Engineer: The target is bacterial Mini-ribonuclease 3, with this sequence: MENYFEPNLTDDQLRAISSIGLAHMGDAVFEVLVRTWLCAHGKATGRGLHQATIALVRAESQAEKAERILPLLTEEEAAVFRRGRNAHVKSVPGHATRAQYGEATALEALLGWLYLKGRRDRINALFRAMMEE

The starting minibinder is: SKRRRIIRRILNEQKEQTLAAYWAVSGPIEDPHQALDRQKRSGSPDQALIARLERRIAELRGIIAIILARLKAILAAMKAQ

Modelled complex:
Amino acid sequence: MENYFEPNLTDDQLRAISSIGLAHMGDAVFEVLVRTWLCAHGKATGRGLHQATIALVRAESQAEKAERILPLLTEEEAAVFRRGRNAHVKSVPGHATRAQYGEATALEALLGWLYLKGRRDRINALFRAMMEE
Amino acid sequence: SKRRRIIRRILNEQKEQTLAAYWAVSGPIEDPHQALDRQKRSGSPDQALIARLERRIAELRGIIAIILARLKAILAAMKAQ
Repeated sequence: MENYFEPNLTDDQLRAISSIGLAHMGDAVFEVLVRTWLCAHGKATGRGLHQATIALVRAESQAEKAERILPLLTEEEAAVFRRGRNAHVKSVPGHATRAQYGEATALEALLGWLYLKGRRDRINALFRAMMEE
Repeated sequence: SKRRRIIRRILNEQKEQTLAAYWAVSGPIEDPHQALDRQKRSGSPDQALIARLERRIAELRGIIAIILARLKAILAAMKAQ
């Protein structure tokens, strides 16, 4: 791979990655997007950026965003999303419900898949919809 | 206001019910998709089975479209609150 910011994995390569592996990738993708958005909108600086990031990346926030974009997904995207939700096997100790953690994992798996597949314009469109007030 | 809190609670309950319906229908769609994929890779595909699987997938897609339209409407109503 010549450009790690612009991956374009084949369908066979993508099928070899577990839904949890895709979710780990999507966790990183989402955090970059959130931090970029905060910087671009002047909503946090320094220590404030870290706290604002935490509020947006926690499972409860991700679940709400996942629900918001669910009607926008293509069938292919919905399949990835569904498999990510189904890969979540138990709740993690914390404030989010089991359903919220499942939805958060679904969102992350979708974003990881889109990133590795090279669907960057699609990621941007979905992220804009997630952040719409 | 008390009215806004009641409306938001009702909308949230409807949202959760709609999401539950979505997951109940979305899980079953994987089975005919997997069966269809196996047929398309087969050296001896069963055309009658393929047609039945495609009809089942189309039925589930129609139900899912209705559920997603309802979810979209609920989310719009919640945003208006």

Analyst: All structures and binding effects discussed here come from prediction rather than measurement.

Engineer: The first step is L75P, in the binder's second helix. What happens?

Analyst: It ranks far worse than the start. Binder Leu75 rests against target Arg68, whereas proline makes no lasting contact, and binder Leu71 and Lys72 lose touch with target Pro71. Proline lacks the backbone NH a helix needs, so it probably distorts this stretch.

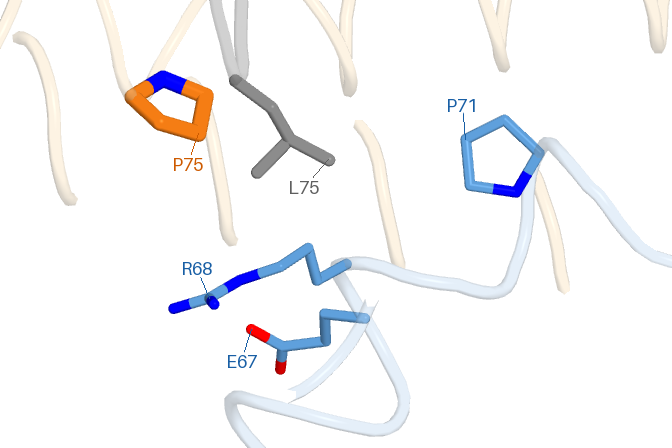
L75P near target Glu67, Arg68 and Pro71, with the old side chain gray, the new one orange and target residues blue. In every panel, a dashed line is a polar contact in that particular model; the discussion ignores those that don't recur across predictions.

Engineer: What about I29F, in the first helix?

Analyst: Predicted binding is stronger, and this becomes the incumbent. Binder Ile29 only grazes target Glu75 and Arg82, while phenylalanine settles against Glu75. The larger ring plausibly reaches the nonpolar stem of that glutamate.

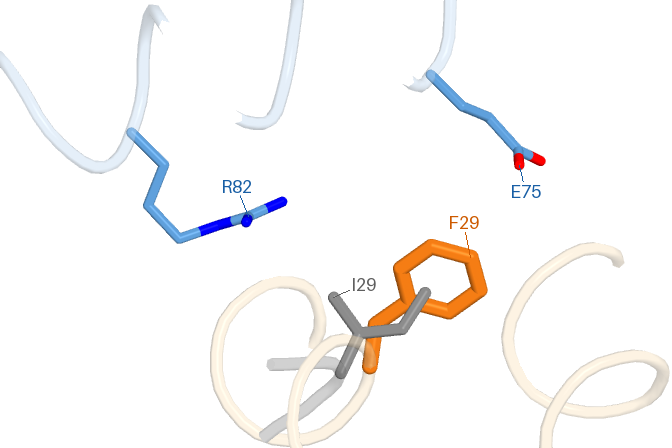
I29F beside target Glu75 and Arg82.

Engineer: And K72L, in the second helix?

Analyst: That is expected to hurt, so Lys72 stays. Both side chains touch target Pro71, though binder Lys79 loses its packing against target Glu133. The local contacts offer no clear explanation.

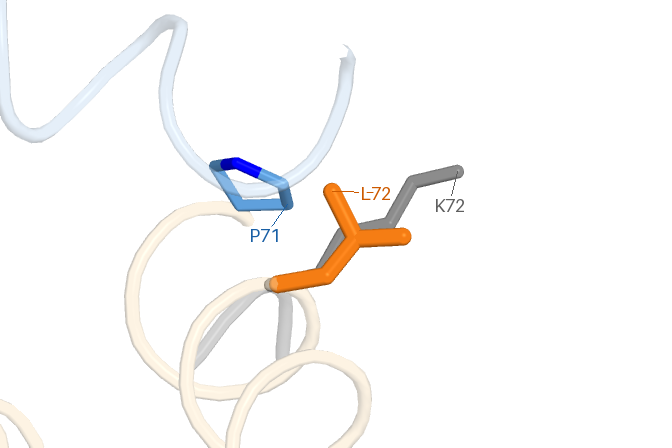
K72L beside target Pro71.

Engineer: How does L68M fare, a turn earlier?

Analyst: It ranks worse than the incumbent. Methionine covers target Leu70 and Pro71, as leucine does. Binder Tyr22 gains a hydrogen bond to target Arg82, while binder Lys79 loses one to the backbone of target Glu133. The more flexible chain may fit less snugly.

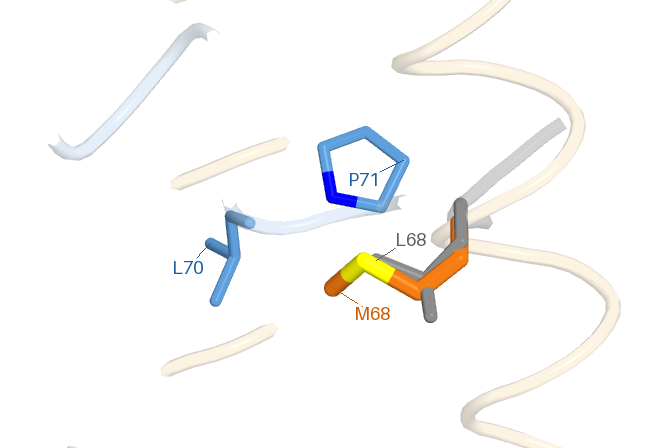
L68M with target Leu70 and Pro71.

Engineer: Suppose L19V, R61L, L68Y and L71V come together.

Analyst: Predicted binding is much weaker. Binder Leu61 still touches target Glu75 but cannot form arginine's salt bridge, and binder Val71 keeps target Pro71 while losing Leu70. Binder Val19 and Tyr68 retain their predecessors' partners. New hydrogen bonds from binder Tyr22 and Trp23 evidently do not compensate, but no single substitution can be blamed.

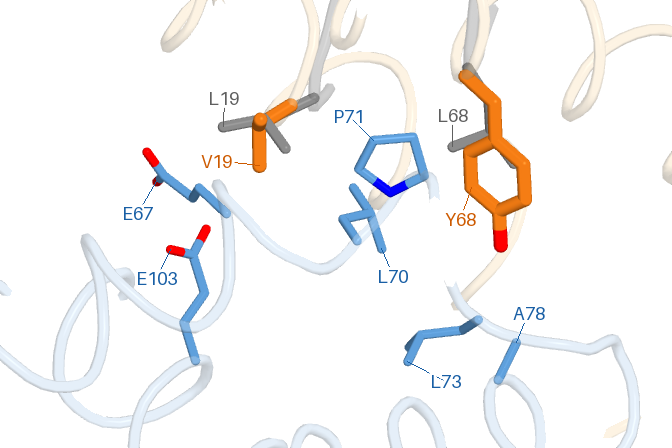
L68Y and L19V among target Glu67, Leu70, Pro71 and Leu73.

Engineer: What does L19N do alone, in the first helix?

Analyst: It ranks far worse. Binder Leu19 lies against target Glu67, and with asparagine the binder cannot be placed reliably. A shorter, polar side chain with a weaker taste for helices probably undermines the packing here.

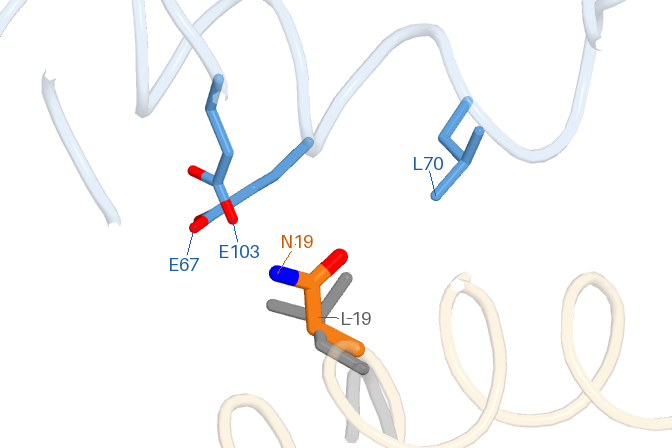
L19N, overlaid on the earlier design's pose, near target Glu67, Leu70 and Glu103.

Engineer: Next come K15E, G27K, F29Y and R61A.

Analyst: These are expected to hurt greatly, and the binding pose becomes uncertain. In the incumbent, binder Lys15 and Arg61 form salt bridges with target Glu67 and Glu75, respectively. Reversing one charge and deleting the other is a plausible cause, though the added lysine near target Arg82 or the tyrosine hydroxyl could contribute.

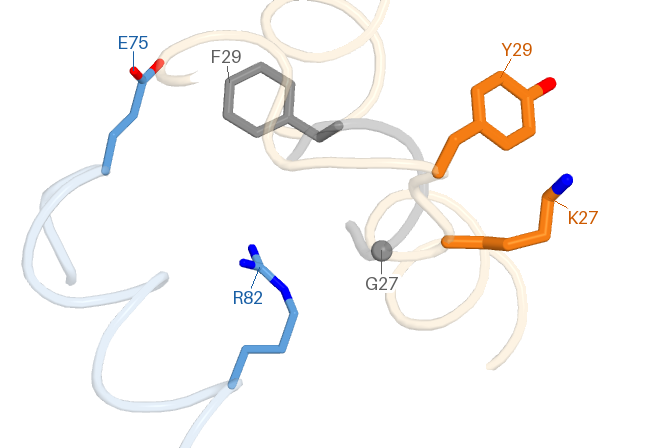
G27K and F29Y, superimposed on the earlier pose, with target Glu75 and Arg82.

Engineer: What comes of E30A, H33R and L68K?

Analyst: Predicted binding is essentially unchanged, so the incumbent stays. Binder Ala30 gives up glutamate's salt bridge to target Arg82, while binder Arg33 makes one with target Glu75, where histidine has no stable contact. Binder Lys68 leaves target Leu70, keeps Pro71 and hydrogen-bonds to the Leu73 backbone. Gains and losses may cancel.

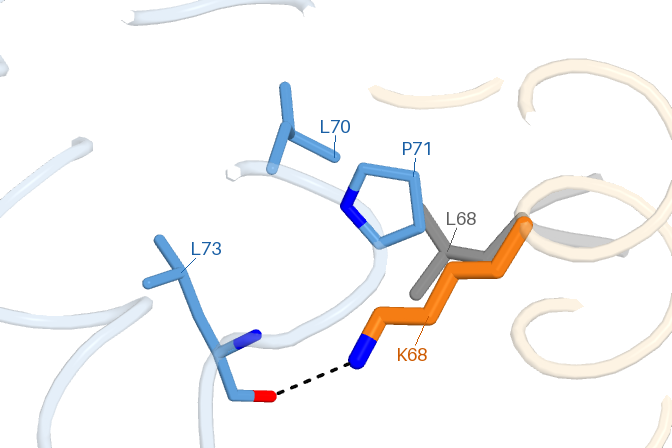
L68K beside target Leu70, Pro71 and Leu73.

Engineer: How about K15E, W23I and F29D?

Analyst: The variant ranks far worse, with no dependable placement. The incumbent's Trp23 spreads across target Phe81, Arg82 and Arg85, an area isoleucine is probably too small to cover. The other substitutions put acids where the binder meets target Glu67 and Glu75, so repulsion may contribute.

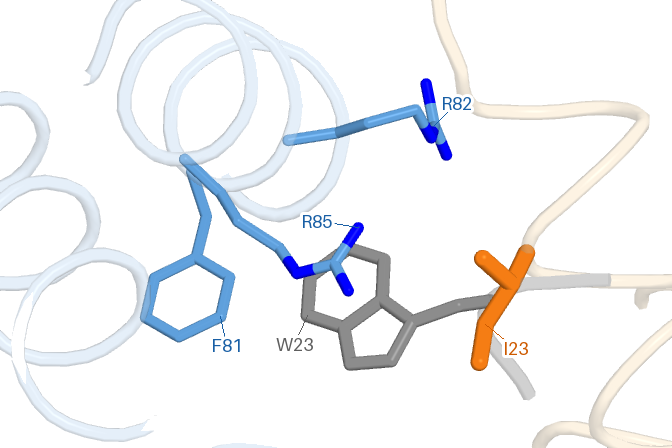
W23I, laid over the earlier pose, facing target Phe81, Arg82 and Arg85.

Engineer: And L19A, Y22K, F29M and E30D, all in the first helix?

Analyst: Predicted binding drops sharply, and the pose is again unresolved. The binder loses the leucine against target Glu67 and the rings against target Leu70 and Glu75, and the acid paired with target Arg82 shortens. Lost packing is a reasonable guess, but the effects cannot be separated.

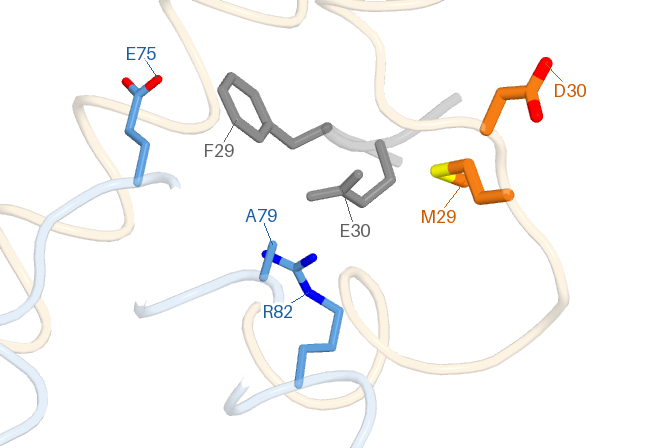
F29M and E30D, placed on the earlier pose, near target Glu75, Ala79 and Arg82.

Engineer: What follows from L19M, Y22F, S26I and E30I?

Analyst: That set ranks far worse and yields no trustworthy arrangement. The incumbent engages target Arg82 through a backbone hydrogen bond involving binder Ser26 and a salt bridge from binder Glu30. Isoleucines may crowd that spot and cannot pair with its charge, although the changes at binder positions 19 and 22 could matter too.

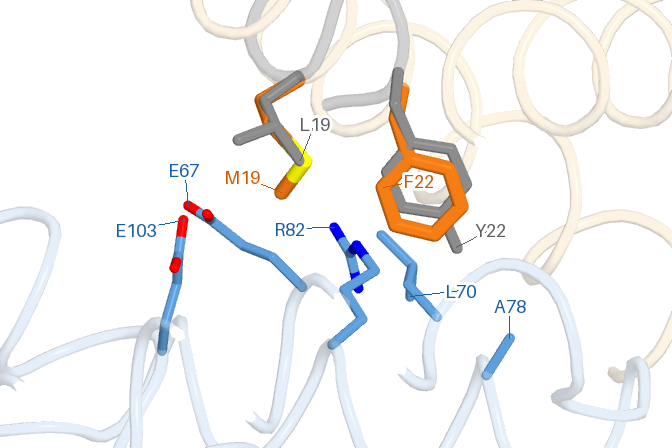
L19M and Y22F with target Glu67, Leu70 and Arg82.

Engineer: Consider Y22L, E30W and L75Y.

Analyst: Predicted binding is greatly reduced, and where the binder sits is unclear. It loses the ring against target Leu70 and the acid paired with target Arg82. Tyrosine replaces binder Leu75, which now only brushes target Glu67 and Arg68, but its own effect is unknown.

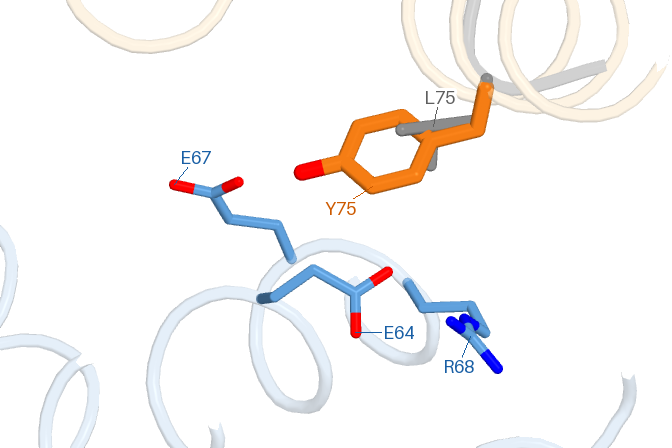
L75Y, overlaid on the earlier pose, near target Glu64, Glu67 and Arg68.

Engineer: What if H33R and L68K come with L75F?

Analyst: This ranks better and becomes the incumbent. Binder Phe75 lies across target Glu67, Arg68 and Pro71, much more surface than leucine reaches. Binder Arg33 forms a salt bridge with target Glu75, and binder Lys68 bonds to the target's Leu73 backbone, though binder Leu71 loses target Leu70. Compared with the earlier step containing H33R and L68K, this one both adds Phe75 and keeps Glu30, so either could explain the difference.

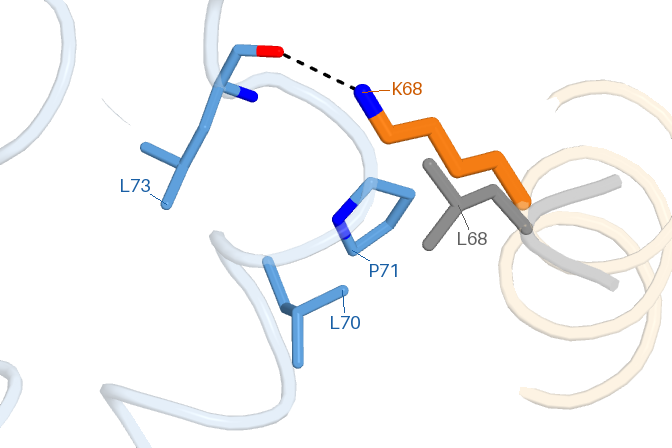
L68K with target Leu70, Pro71 and Leu73.

Engineer: Then A35E, R41K, K72L and M78R?

Analyst: Predicted binding is improved, and all four carry forward. Binder positions 35 and 41 make no lasting target contact before or after, Leu72 touches target Pro71 as lysine does, and the new Arg78 just skims target Glu64. These contacts do not account for the gain. K72L alone ranks worse in the earlier background, so it cannot simply take the credit.

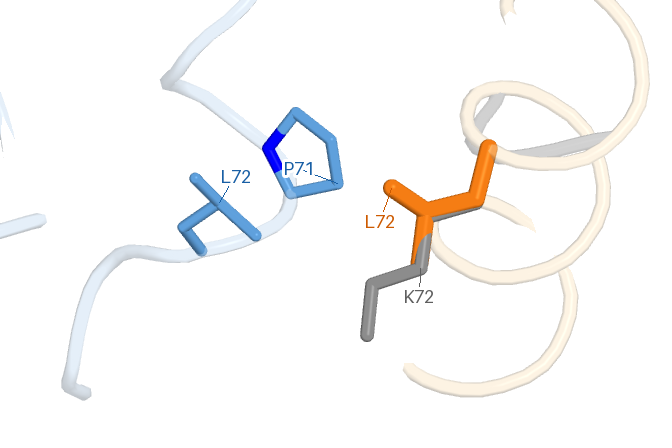
K72L near target Pro71 and Leu72.

Engineer: How do E30D, R33H, R61Q and K68E compare with that incumbent?

Analyst: They rank far worse. Binder Gln61 loses arginine's hold on target Glu75, and binder Glu68 keeps target Pro71 but cannot donate lysine's hydrogen bond to the Leu73 backbone. Binder position 33 is marginal either way. Binder Asp30 gains a salt bridge to target Arg82, apparently too little to offset the losses.

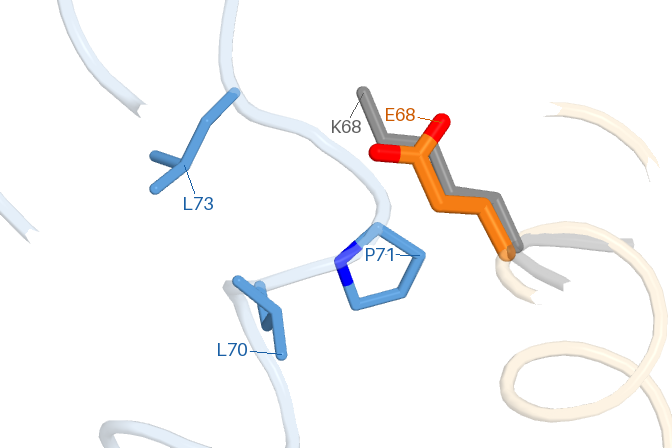
K68E beside target Leu70, Pro71 and Leu73.

Engineer: What about K15R, L71Y and L72R?

Analyst: They are expected to hurt badly, leaving the pose in doubt. Binder Leu71 and Leu72 both sit against target Pro71, and larger, more polar replacements may fit poorly there. Arginine preserves the charge facing target Glu67, but its effect is not isolated.

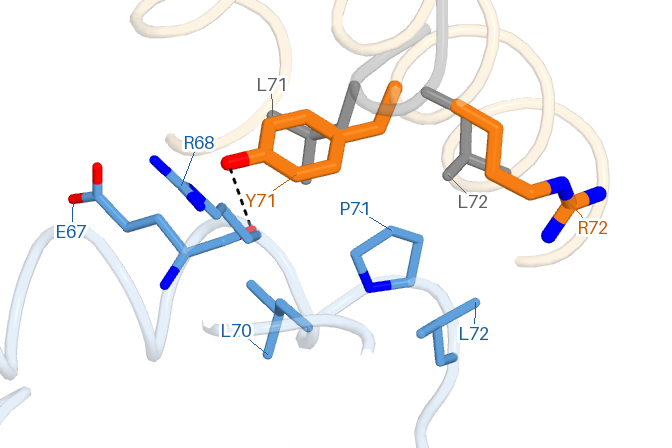
L71Y and L72R, superimposed on the earlier pose, around target Glu67, Leu70 and Pro71.

Engineer: And K68N by itself?

Analyst: Predicted binding is weaker. Binder Asn68 still touches target Pro71 but loses the hydrogen bond to the Leu73 backbone, probably because it is too short. Binder Trp23 and Glu30 also lose target Leu70 and Ala79, respectively, while binder Arg78 gains a salt bridge to target Glu64.

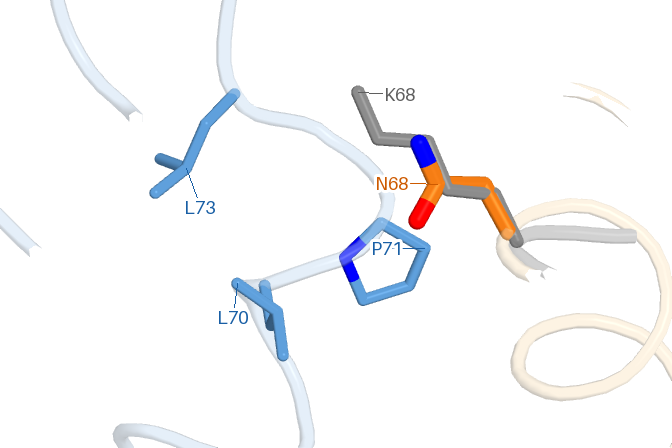
K68N near target Leu70, Pro71 and Leu73.

Engineer: Which design is best overall?

Analyst: The one carrying I29F, H33R, A35E, R41K, L68K, K72L, L75F and M78R. It ranks far better than the start, with a confidently predicted interface: SKRRRIIRRILNEQKEQTLAAYWAVSGPFEDPRQELDRQKKSGSPDQALIARLERRIAELRGIIAIIKARLLAIFAARKAQ

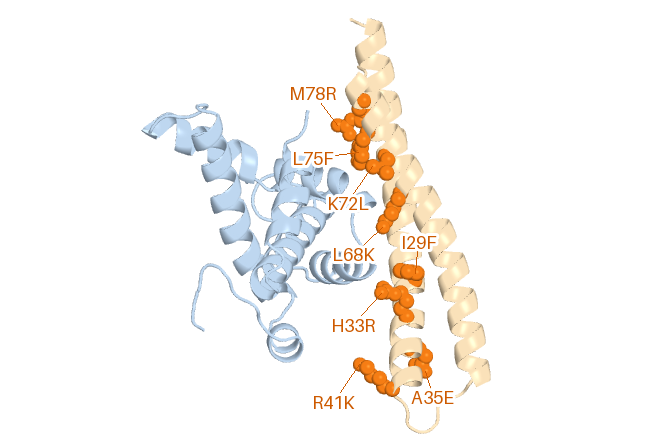
The final complex, with the target pale blue, the binder pale orange and side chains that differ from the start as orange spheres.

Engineer: What does this target want from a binder?

Analyst: The predictions favor nonpolar packing flanked by positive charges. On the binder's first helix, that means Leu19 against target Glu67, Tyr22 against Leu70, Trp23 across Leu70, Phe81, Arg82 and Arg85, and Phe29 against Glu75. On the second, binder Leu71, Leu72 and Phe75 gather around target Pro71, and the long Lys68 reaches the target's Leu73 backbone. Binder Lys15 and Arg61 pair with target Glu67 and Glu75.

Single substitutions support phenylalanine over isoleucine at binder position 29, and argue against asparagine at 19 or 68, methionine at 68 and proline at 75. The preference at 72 may depend on context. Grouped substitutions suggest, less firmly, avoiding new acids opposite the target's glutamates, loss of Arg61 and removal of the aromatic rings.